# An antibody Fv against a Eubacteriales inorganic diphosphatase

The starting design was an antibody Fv whose heavy chain sat on the loops of a Eubacteriales inorganic diphosphatase while its light chain lay mainly along a helical face. All structures and effects on binding were computed by a model, and none was measured. Residues are numbered sequentially along each chain, and antibody residues are marked heavy or light.

Target sequence: MKRSVTVIVDRPLGSTHPAHPGLVYPVNYGYVPGVIAADGEEQDAYILGSDEPVRQFTGVLAAVVYRRDDVEEKWVVVPVDADFTEAEIARLIDFQEQYFNSTVHLCGD

Starting design: VH: EVQLQESGPSLVKPSQTLSLTCSVTGDSVTNNLYSWIRKFPGNKLEYMGYIASDGGINYHPSLKSRISITRDTSKNQYYLQLNSVTTEDTATYYCARNFLDYWGQGTSVTVSS VL: DIVLTQSPATLSVTPGDSVSLSCRASQSIRSNLHWYQQKSHESPRLLIKYVSIRASGIPSRFSGSGSGTDFTLSINSVETEDFGMYFCQQTKDLPLTFGGGTKLEIK

Predicted starting complex, target first:
Amino acid sequence: MKRSVTVIVDRPLGSTHPAHPGLVYPVNYGYVPGVIAADGEEQDAYILGSDEPVRQFTGVLAAVVYRRDDVEEKWVVVPVDADFTEAEIARLIDFQEQYFNSTVHLCGD
Amino acid sequence: EVQLQESGPSLVKPSQTLSLTCSVTGDSVTNNLYSWIRKFPGNKLEYMGYIASDGGINYHPSLKSRISITRDTSKNQYYLQLNSVTTEDTATYYCARNFLDYWGQGTSVTVSS
Amino acid sequence: DIVLTQSPATLSVTPGDSVSLSCRASQSIRSNLHWYQQKSHESPRLLIKYVSIRASGIPSRFSGSGSGTDFTLSINSVETEDFGMYFCQQTKDLPLTFGGGTKLEIK
Repeated sequence: MKRSVTVIVDRPLGSTHPAHPGLVYPVNYGYVPGVIAADGEEQDAYILGSDEPVRQFTGVLAAVVYRRDDVEEKWVVVPVDADFTEAEIARLIDFQEQYFNSTVHLCGD
Repeated sequence: EVQLQESGPSLVKPSQTLSLTCSVTGDSVTNNLYSWIRKFPGNKLEYMGYIASDGGINYHPSLKSRISITRDTSKNQYYLQLNSVTTEDTATYYCARNFLDYWGQGTSVTVSS
Repeated sequence: DIVLTQSPATLSVTPGDSVSLSCRASQSIRSNLHWYQQKSHESPRLLIKYVSIRASGIPSRFSGSGSGTDFTLSINSVETEDFGMYFCQQTKDLPLTFGGGTKLEIK
């Protein structure tokens, strides 16, 4: 069973990207309370498989994004029964990950 | 269920301002990103611009000098204003939500003297 | 502006045929390519987002492929309700742009 994760959304689907003014978040993005990332902040996470903005989301950890240019990793959280391929995940997060040298690693593979 | 409905004039004279309203039901105009798209005679689609959930705005560069997209949260509506229209603005105008997953029926606007 | 060129302009087929519709971008759009269907007297509807991810409720006979500049929408065994216009759209760069469309019509 994949790890259960709750994400608090601070960049809801349909909100503007702070670094790229002409770009909006096509997915919900937030952080995982109580999990501290390498930069000392709470762990950032993408939520896939939801077409609606949400305030928080509980799902399963499906993948981890490793950025070679950064000490950070990003988590990918999906609904319990969702089944995303590595390629689909990469495409859905490319709006932000295209600016980094990153790789997607499926959990449980 | 989310529904979007365009309303406004079907005929506008050249040099006037085209004003359209999108009425939204089943969702709040502040919960999602809302767009205006138009379809010209000959089936060419143009993405005109959006108002994001947080109020951020973006316009097509060719329209930037004469377009305005606004919203009224108390009426749950958002609006298109297009100033100084010409016959080349004749089109069917659509409102749409987010990444175009919900579209209104469209409203036909003719610009003619 | 990123130009999307769709071909063919018109595709005449018999129900049951399998078809492919092409969309070519004037520069790389990575995977930021989406497909819409518009039937006569209807509003457009989203078929596929990000090249290959079907929208909710879209039949599995619709599939997409490609990357960079060359993209394809495939319809396996066309059904009578599939006739209409198909548009591709890019979301890589502003302004967001659509292709000129492919009309799928009965032979």

Heavy S53 and D54 hydrogen-bonded to the target's G14–T16 loop, and heavy L33, Y50 and F99 gathered around target V24. Heavy R97 and light K49 formed salt bridges with target E52 and D51, respectively. Light CDR-L2 covered target E88, R91 and L92, and light R30 paired with target D94.

## CDR-L2 and CDR-H1

Light Y50M/V51P replaced CDR-L2 residues that packed on target L92 and R91, respectively. Computed binding went down sharply from the start. The methionine touched both target residues and made a backbone hydrogen bond to R91, but the proline only grazed R91. Loss of the aromatic ring or a proline-imposed backbone shape could have been responsible.

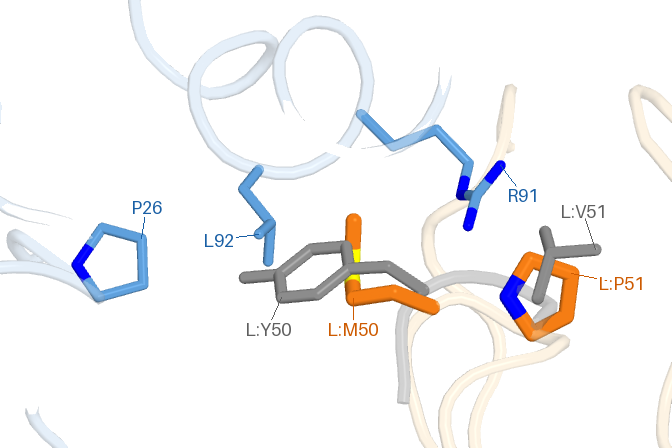
Light Y50M/V51P is shown with target P26, R91 and L92, with old side chains in gray, new ones in orange and target residues in blue. In every panel, a dashed line is a polar contact in that particular model; some don't hold up in repeat predictions, and the text doesn't count them.

Heavy N32T/light L94R altered a CDR-H1 residue resting on target P53 and a CDR-L3 residue resting on target G22. Computed binding went down. Both contacts survived, and the threonine added a hydrogen bond to the target L13 backbone, but heavy D54 lost its packing on target S15. That disturbance may have outweighed the gain.

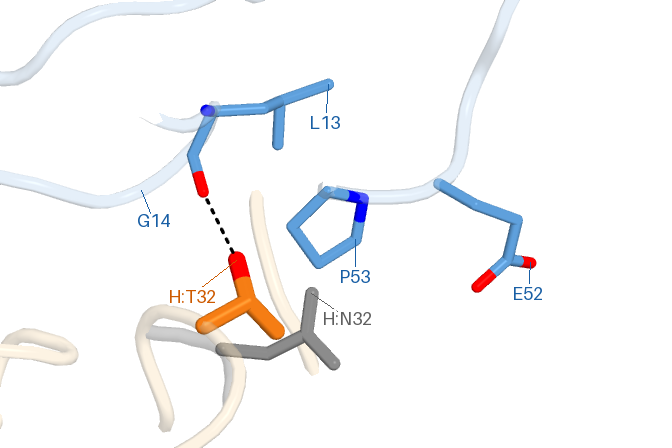
Heavy N32T is shown with target L13, G14, E52 and P53.

Heavy N32G removed the same side chain from target P53. Computed binding went up, making this the best design so far. The glycine itself made little contact, but heavy N31 now packed on P53 and heavy Y102 hydrogen-bonded to target E52. Extra room or flexibility probably let these residues settle against the target.

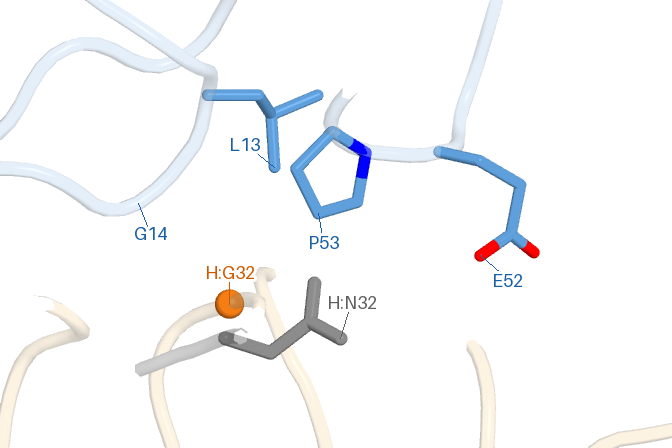
Heavy N32G is shown with target L13, G14, E52 and P53.

Heavy G32N/light K92Y restored the asparagine and replaced a CDR-L3 lysine that brushed target Q98. This sent computed binding down. The tyrosine was just as peripheral, while the new heavy N31 and Y102 contacts disappeared, consistent with the asparagine obstructing them.

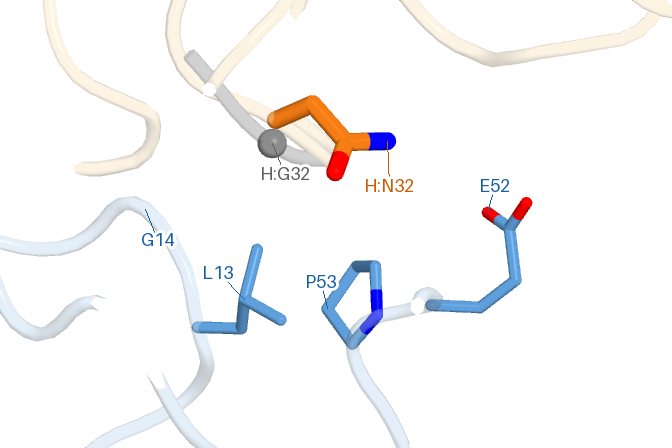
Heavy G32N is shown with target L13, G14, E52 and P53.

## The acidic residues and the G14–T16 loop

In heavy D101Y/light R30N, the CDR-H3 aspartate had lain near the like-charged target D51, and the CDR-L1 arginine had bridged to target D94 and packed on Q98. Computed binding was essentially unchanged, and neither mutation was kept. The tyrosine packed against and hydrogen-bonded to D51, and heavy N98 reached that residue's backbone, but the light-chain salt bridge was gone. Gains and losses may have cancelled.

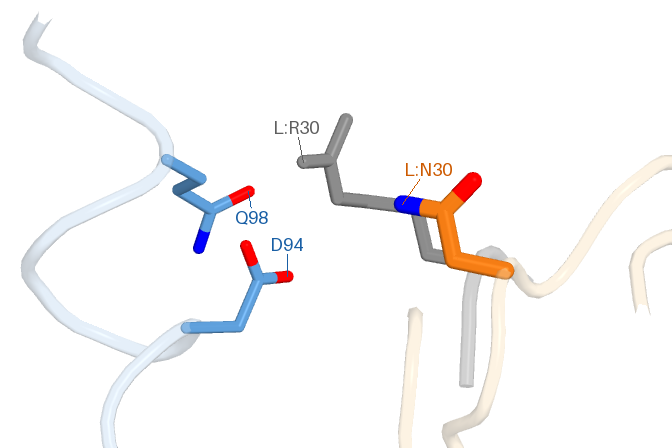
Light R30N is shown with target D94 and Q98.

Heavy D54S shortened a CDR-H2 residue that packed on target T16 and hydrogen-bonded to its side chain and backbone. Computed binding went down steeply. The model could not place the serine with confidence, so any explanation is tentative, but a carboxylate is better suited than a short hydroxyl side chain to accepting bonds from both groups.

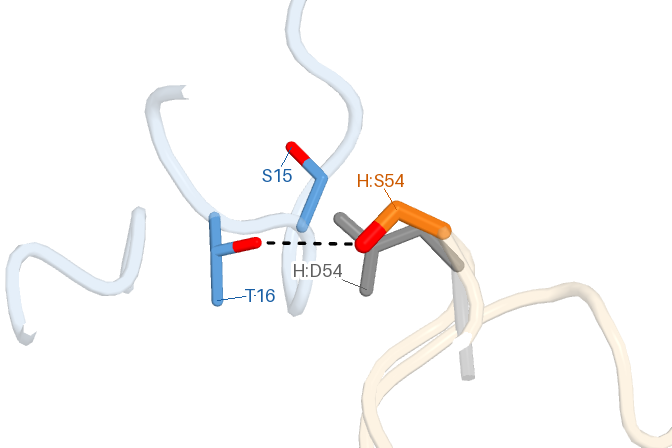
Heavy D54S is shown with target S15 and T16.

Heavy S53G/light R30E changed the serine bonded to the backbone of target G14 and S15, along with the arginine paired with target D94. The mutant's computed binding went down. The glycine scarcely reached G14, and the glutamate put a negative charge beside D94, so either could have contributed.

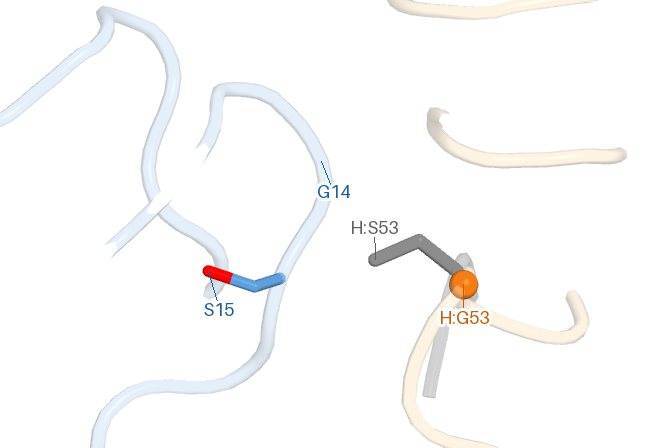
Heavy S53G is shown with target G14 and S15.

## The P53 patch and the helical face

Heavy N31W/light V51I enlarged a residue packed on target P53 and another that by then only skimmed target R91. Computed binding went up, and both mutations joined heavy N32G in the best design so far. The tryptophan spread across target P12, P53, V54 and R55 and hydrogen-bonded to the P53 backbone, while the isoleucine packed on R91. Prolines and the aliphatic part of arginine suit nonpolar partners, so both may have helped.

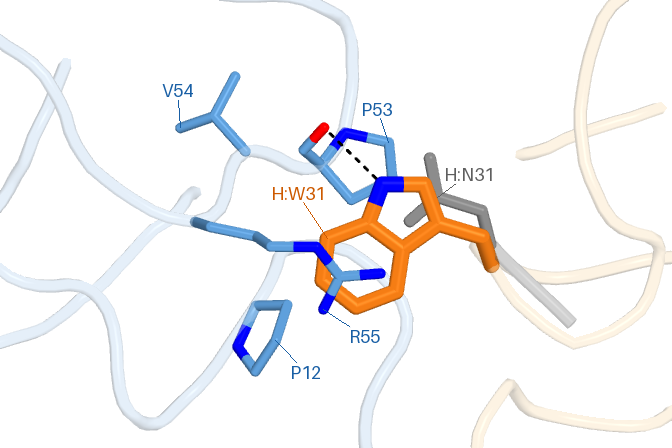
Heavy N31W is shown with target P12, P53, V54 and R55.

Heavy W31D/light R30G took that tryptophan off its patch and removed the arginine from target D94 and Q98. Computed binding went down by a wide margin. The aspartate hardly met target P53, and the glycine held no stable contact. Weakening both chains' contacts at once probably outweighed new packing of light Y50 on target R91.

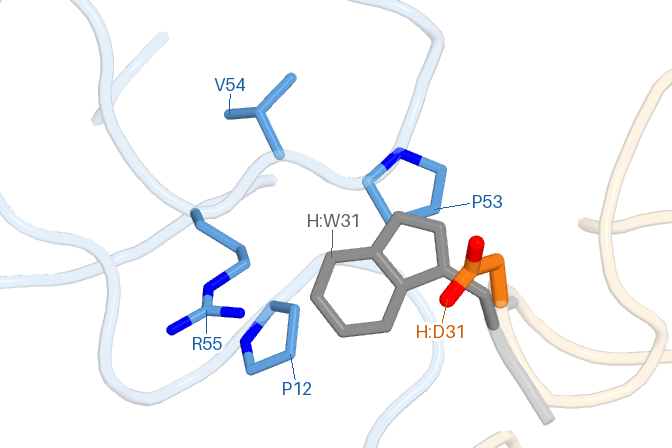
Heavy W31D is shown with target P12, P53, V54 and R55.

Light I53E replaced a CDR-L2 residue packed against target E88 and L92. This single mutation drove computed binding far down. The glutamate kept only marginal contact with L92, and light I51 came away from target R91. An acid was probably ill suited to a site bordered by a leucine and another glutamate.

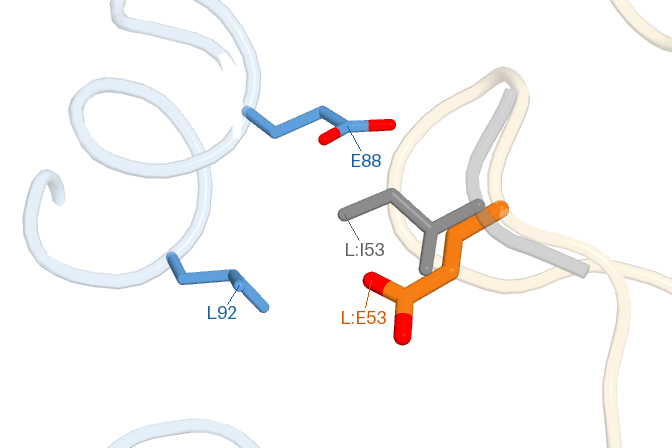
Light I53E is shown with target E88 and L92.

## The surface around L13 and V24

Heavy N98Y/light R30N changed a CDR-H3 residue lying on target L13 and the arginine bridging to target D94. Computed binding went down heavily. The tyrosine reached target P26 as well as L13, but heavy F99 lost L13, heavy S53 lost its bonds to target G14, and light N30 found no lasting partner. Since light R30N had appeared in a neutral mutant, crowding by the tyrosine was a plausible, though unisolated, cause.

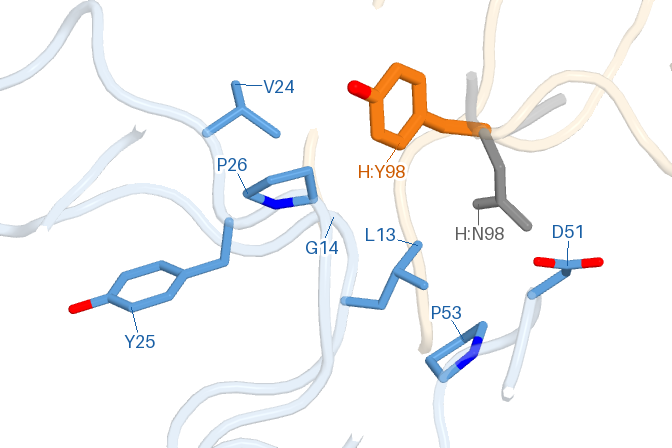
Heavy N98Y is shown with target L13, G14, V24, Y25, P26, D51 and P53.

Heavy Y50Q replaced a CDR-H2 ring packed on target V24. Computed binding held roughly steady, and the tyrosine was retained. The glutamine made only glancing contact, suggesting that the ring contributed little, perhaps because heavy L33 and F99 also covered V24.

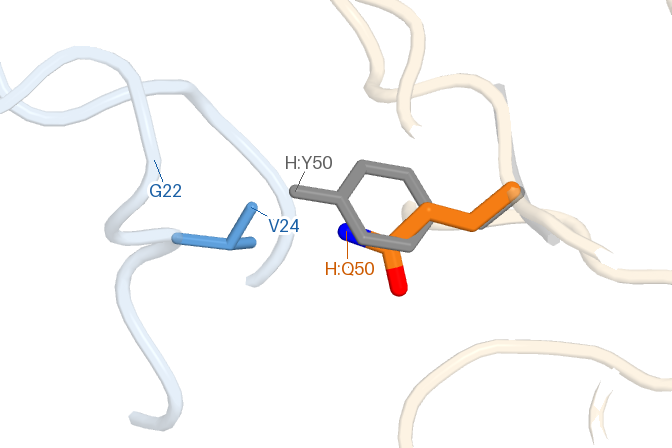
Heavy Y50Q is shown with target G22 and V24.

## D51 and the neighbouring loops

Heavy D101R/light L94W reversed the charge beside target D51 and enlarged a leucine that now barely reached target G22. Computed binding went up, and the pair was carried into the best design so far. The arginine packed on D51 and formed a salt bridge, whereas the tryptophan had no consistent target contact. Turning repulsion into attraction was the likelier explanation, although the mutations were not tested separately.

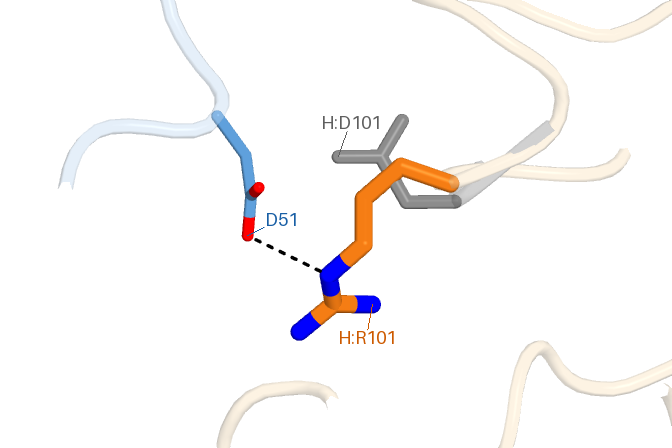
Heavy D101R is shown with target D51.

Heavy W31N/R101D restored the original residues in place of the tryptophan on the target P53 patch and the arginine at target D51. Down went computed binding. The asparagine packed on P53 alone, the aspartate again faced a like charge, and heavy N98 lost a hydrogen bond to the D51 backbone. The renewed repulsion probably contributed.

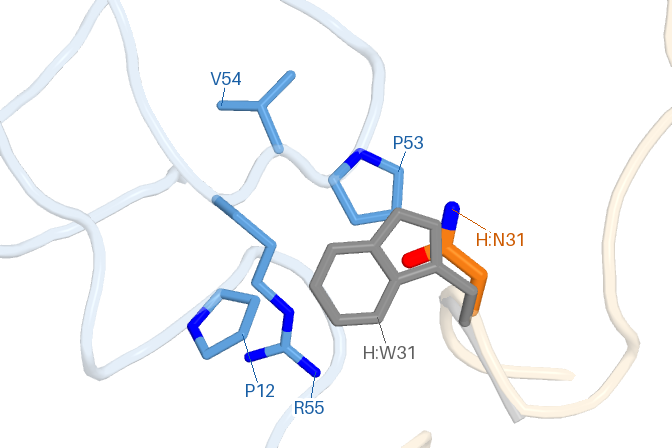
Heavy W31N is shown with target P12, P53, V54 and R55.

Heavy W31D/D54S replaced the same tryptophan and the aspartate bonded to target T16. Computed binding went down. Heavy D31 only brushed target P53 and R55, and the serine kept a hydrogen bond to T16 but lost the backbone bond and packing. The decline was milder than with heavy D54S alone, perhaps because this design was better anchored elsewhere.

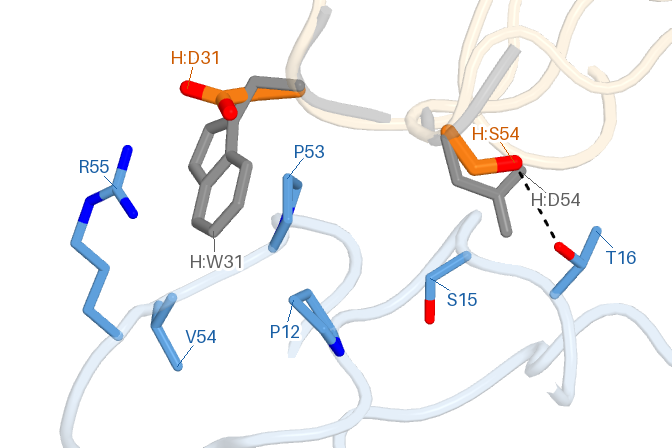
Heavy W31D/D54S is shown with target P12, S15, T16, P53, V54 and R55.

Heavy W31K changed only the residue covering target P12, P53, V54 and R55. Computed binding stayed about level, and the mutation was not adopted. The lysine made scant contact with P53, so the contacts did not explain the result. The tryptophan's broad packing was apparently dispensable in this design, which cautions against blaming its loss alone for the earlier declines.

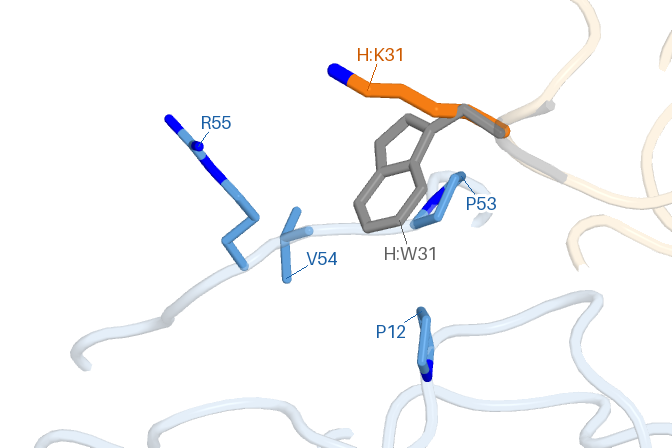
Heavy W31K is shown with target P12, P53, V54 and R55.

## The assembled interface

The best design overall carried heavy N31W/N32G/D101R and light V51I/L94W. Its computed binding was far above that of the start, and its interface was predicted with confidence.

Final design: VH: EVQLQESGPSLVKPSQTLSLTCSVTGDSVTWGLYSWIRKFPGNKLEYMGYIASDGGINYHPSLKSRISITRDTSKNQYYLQLNSVTTEDTATYYCARNFLRYWGQGTSVTVSS VL: DIVLTQSPATLSVTPGDSVSLSCRASQSIRSNLHWYQQKSHESPRLLIKYISIRASGIPSRFSGSGSGTDFTLSINSVETEDFGMYFCQQTKDWPLTFGGGTKLEIK

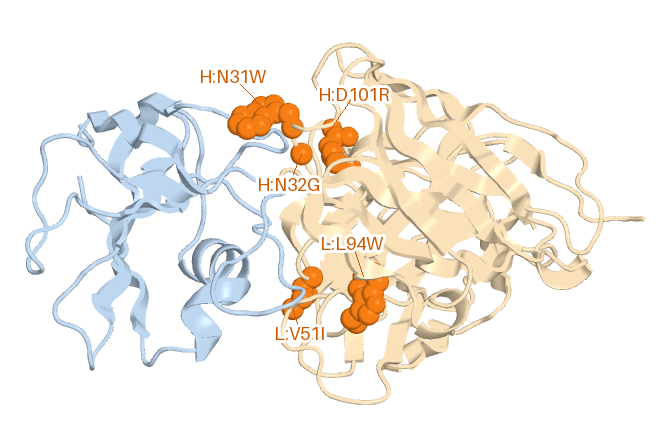
The whole final complex is shown with the target in pale blue, the binder in pale orange and the side chains that differ from the start as orange spheres.

On the target's loops, the predictions favored glycine at heavy 32 and aspartate at heavy 54, opposite T16. They also supported keeping serine at heavy 53 against the G14–S15 backbone and a compact residue at heavy 98, though those positions were changed only in pairs. Heavy 31 accepted tryptophan or lysine, whereas mutants with aspartate there fared worse. Heavy 50 tolerated glutamine.

On the helical face, the predictions favored a nonpolar side chain at light 53, with glutamate to be avoided. Tyrosine at light 50 and isoleucine at light 51 had less direct support, and proline at light 51 was suspect. Across the interface, the favored designs met the target's acids with positive charge: heavy R101 and light K49 at D51, heavy R97 at E52, and light R30 at D94. Heavy R97 and light K49 were never varied, but the mutants at heavy 101 and light 30 argued against placing an acid opposite D51 or D94.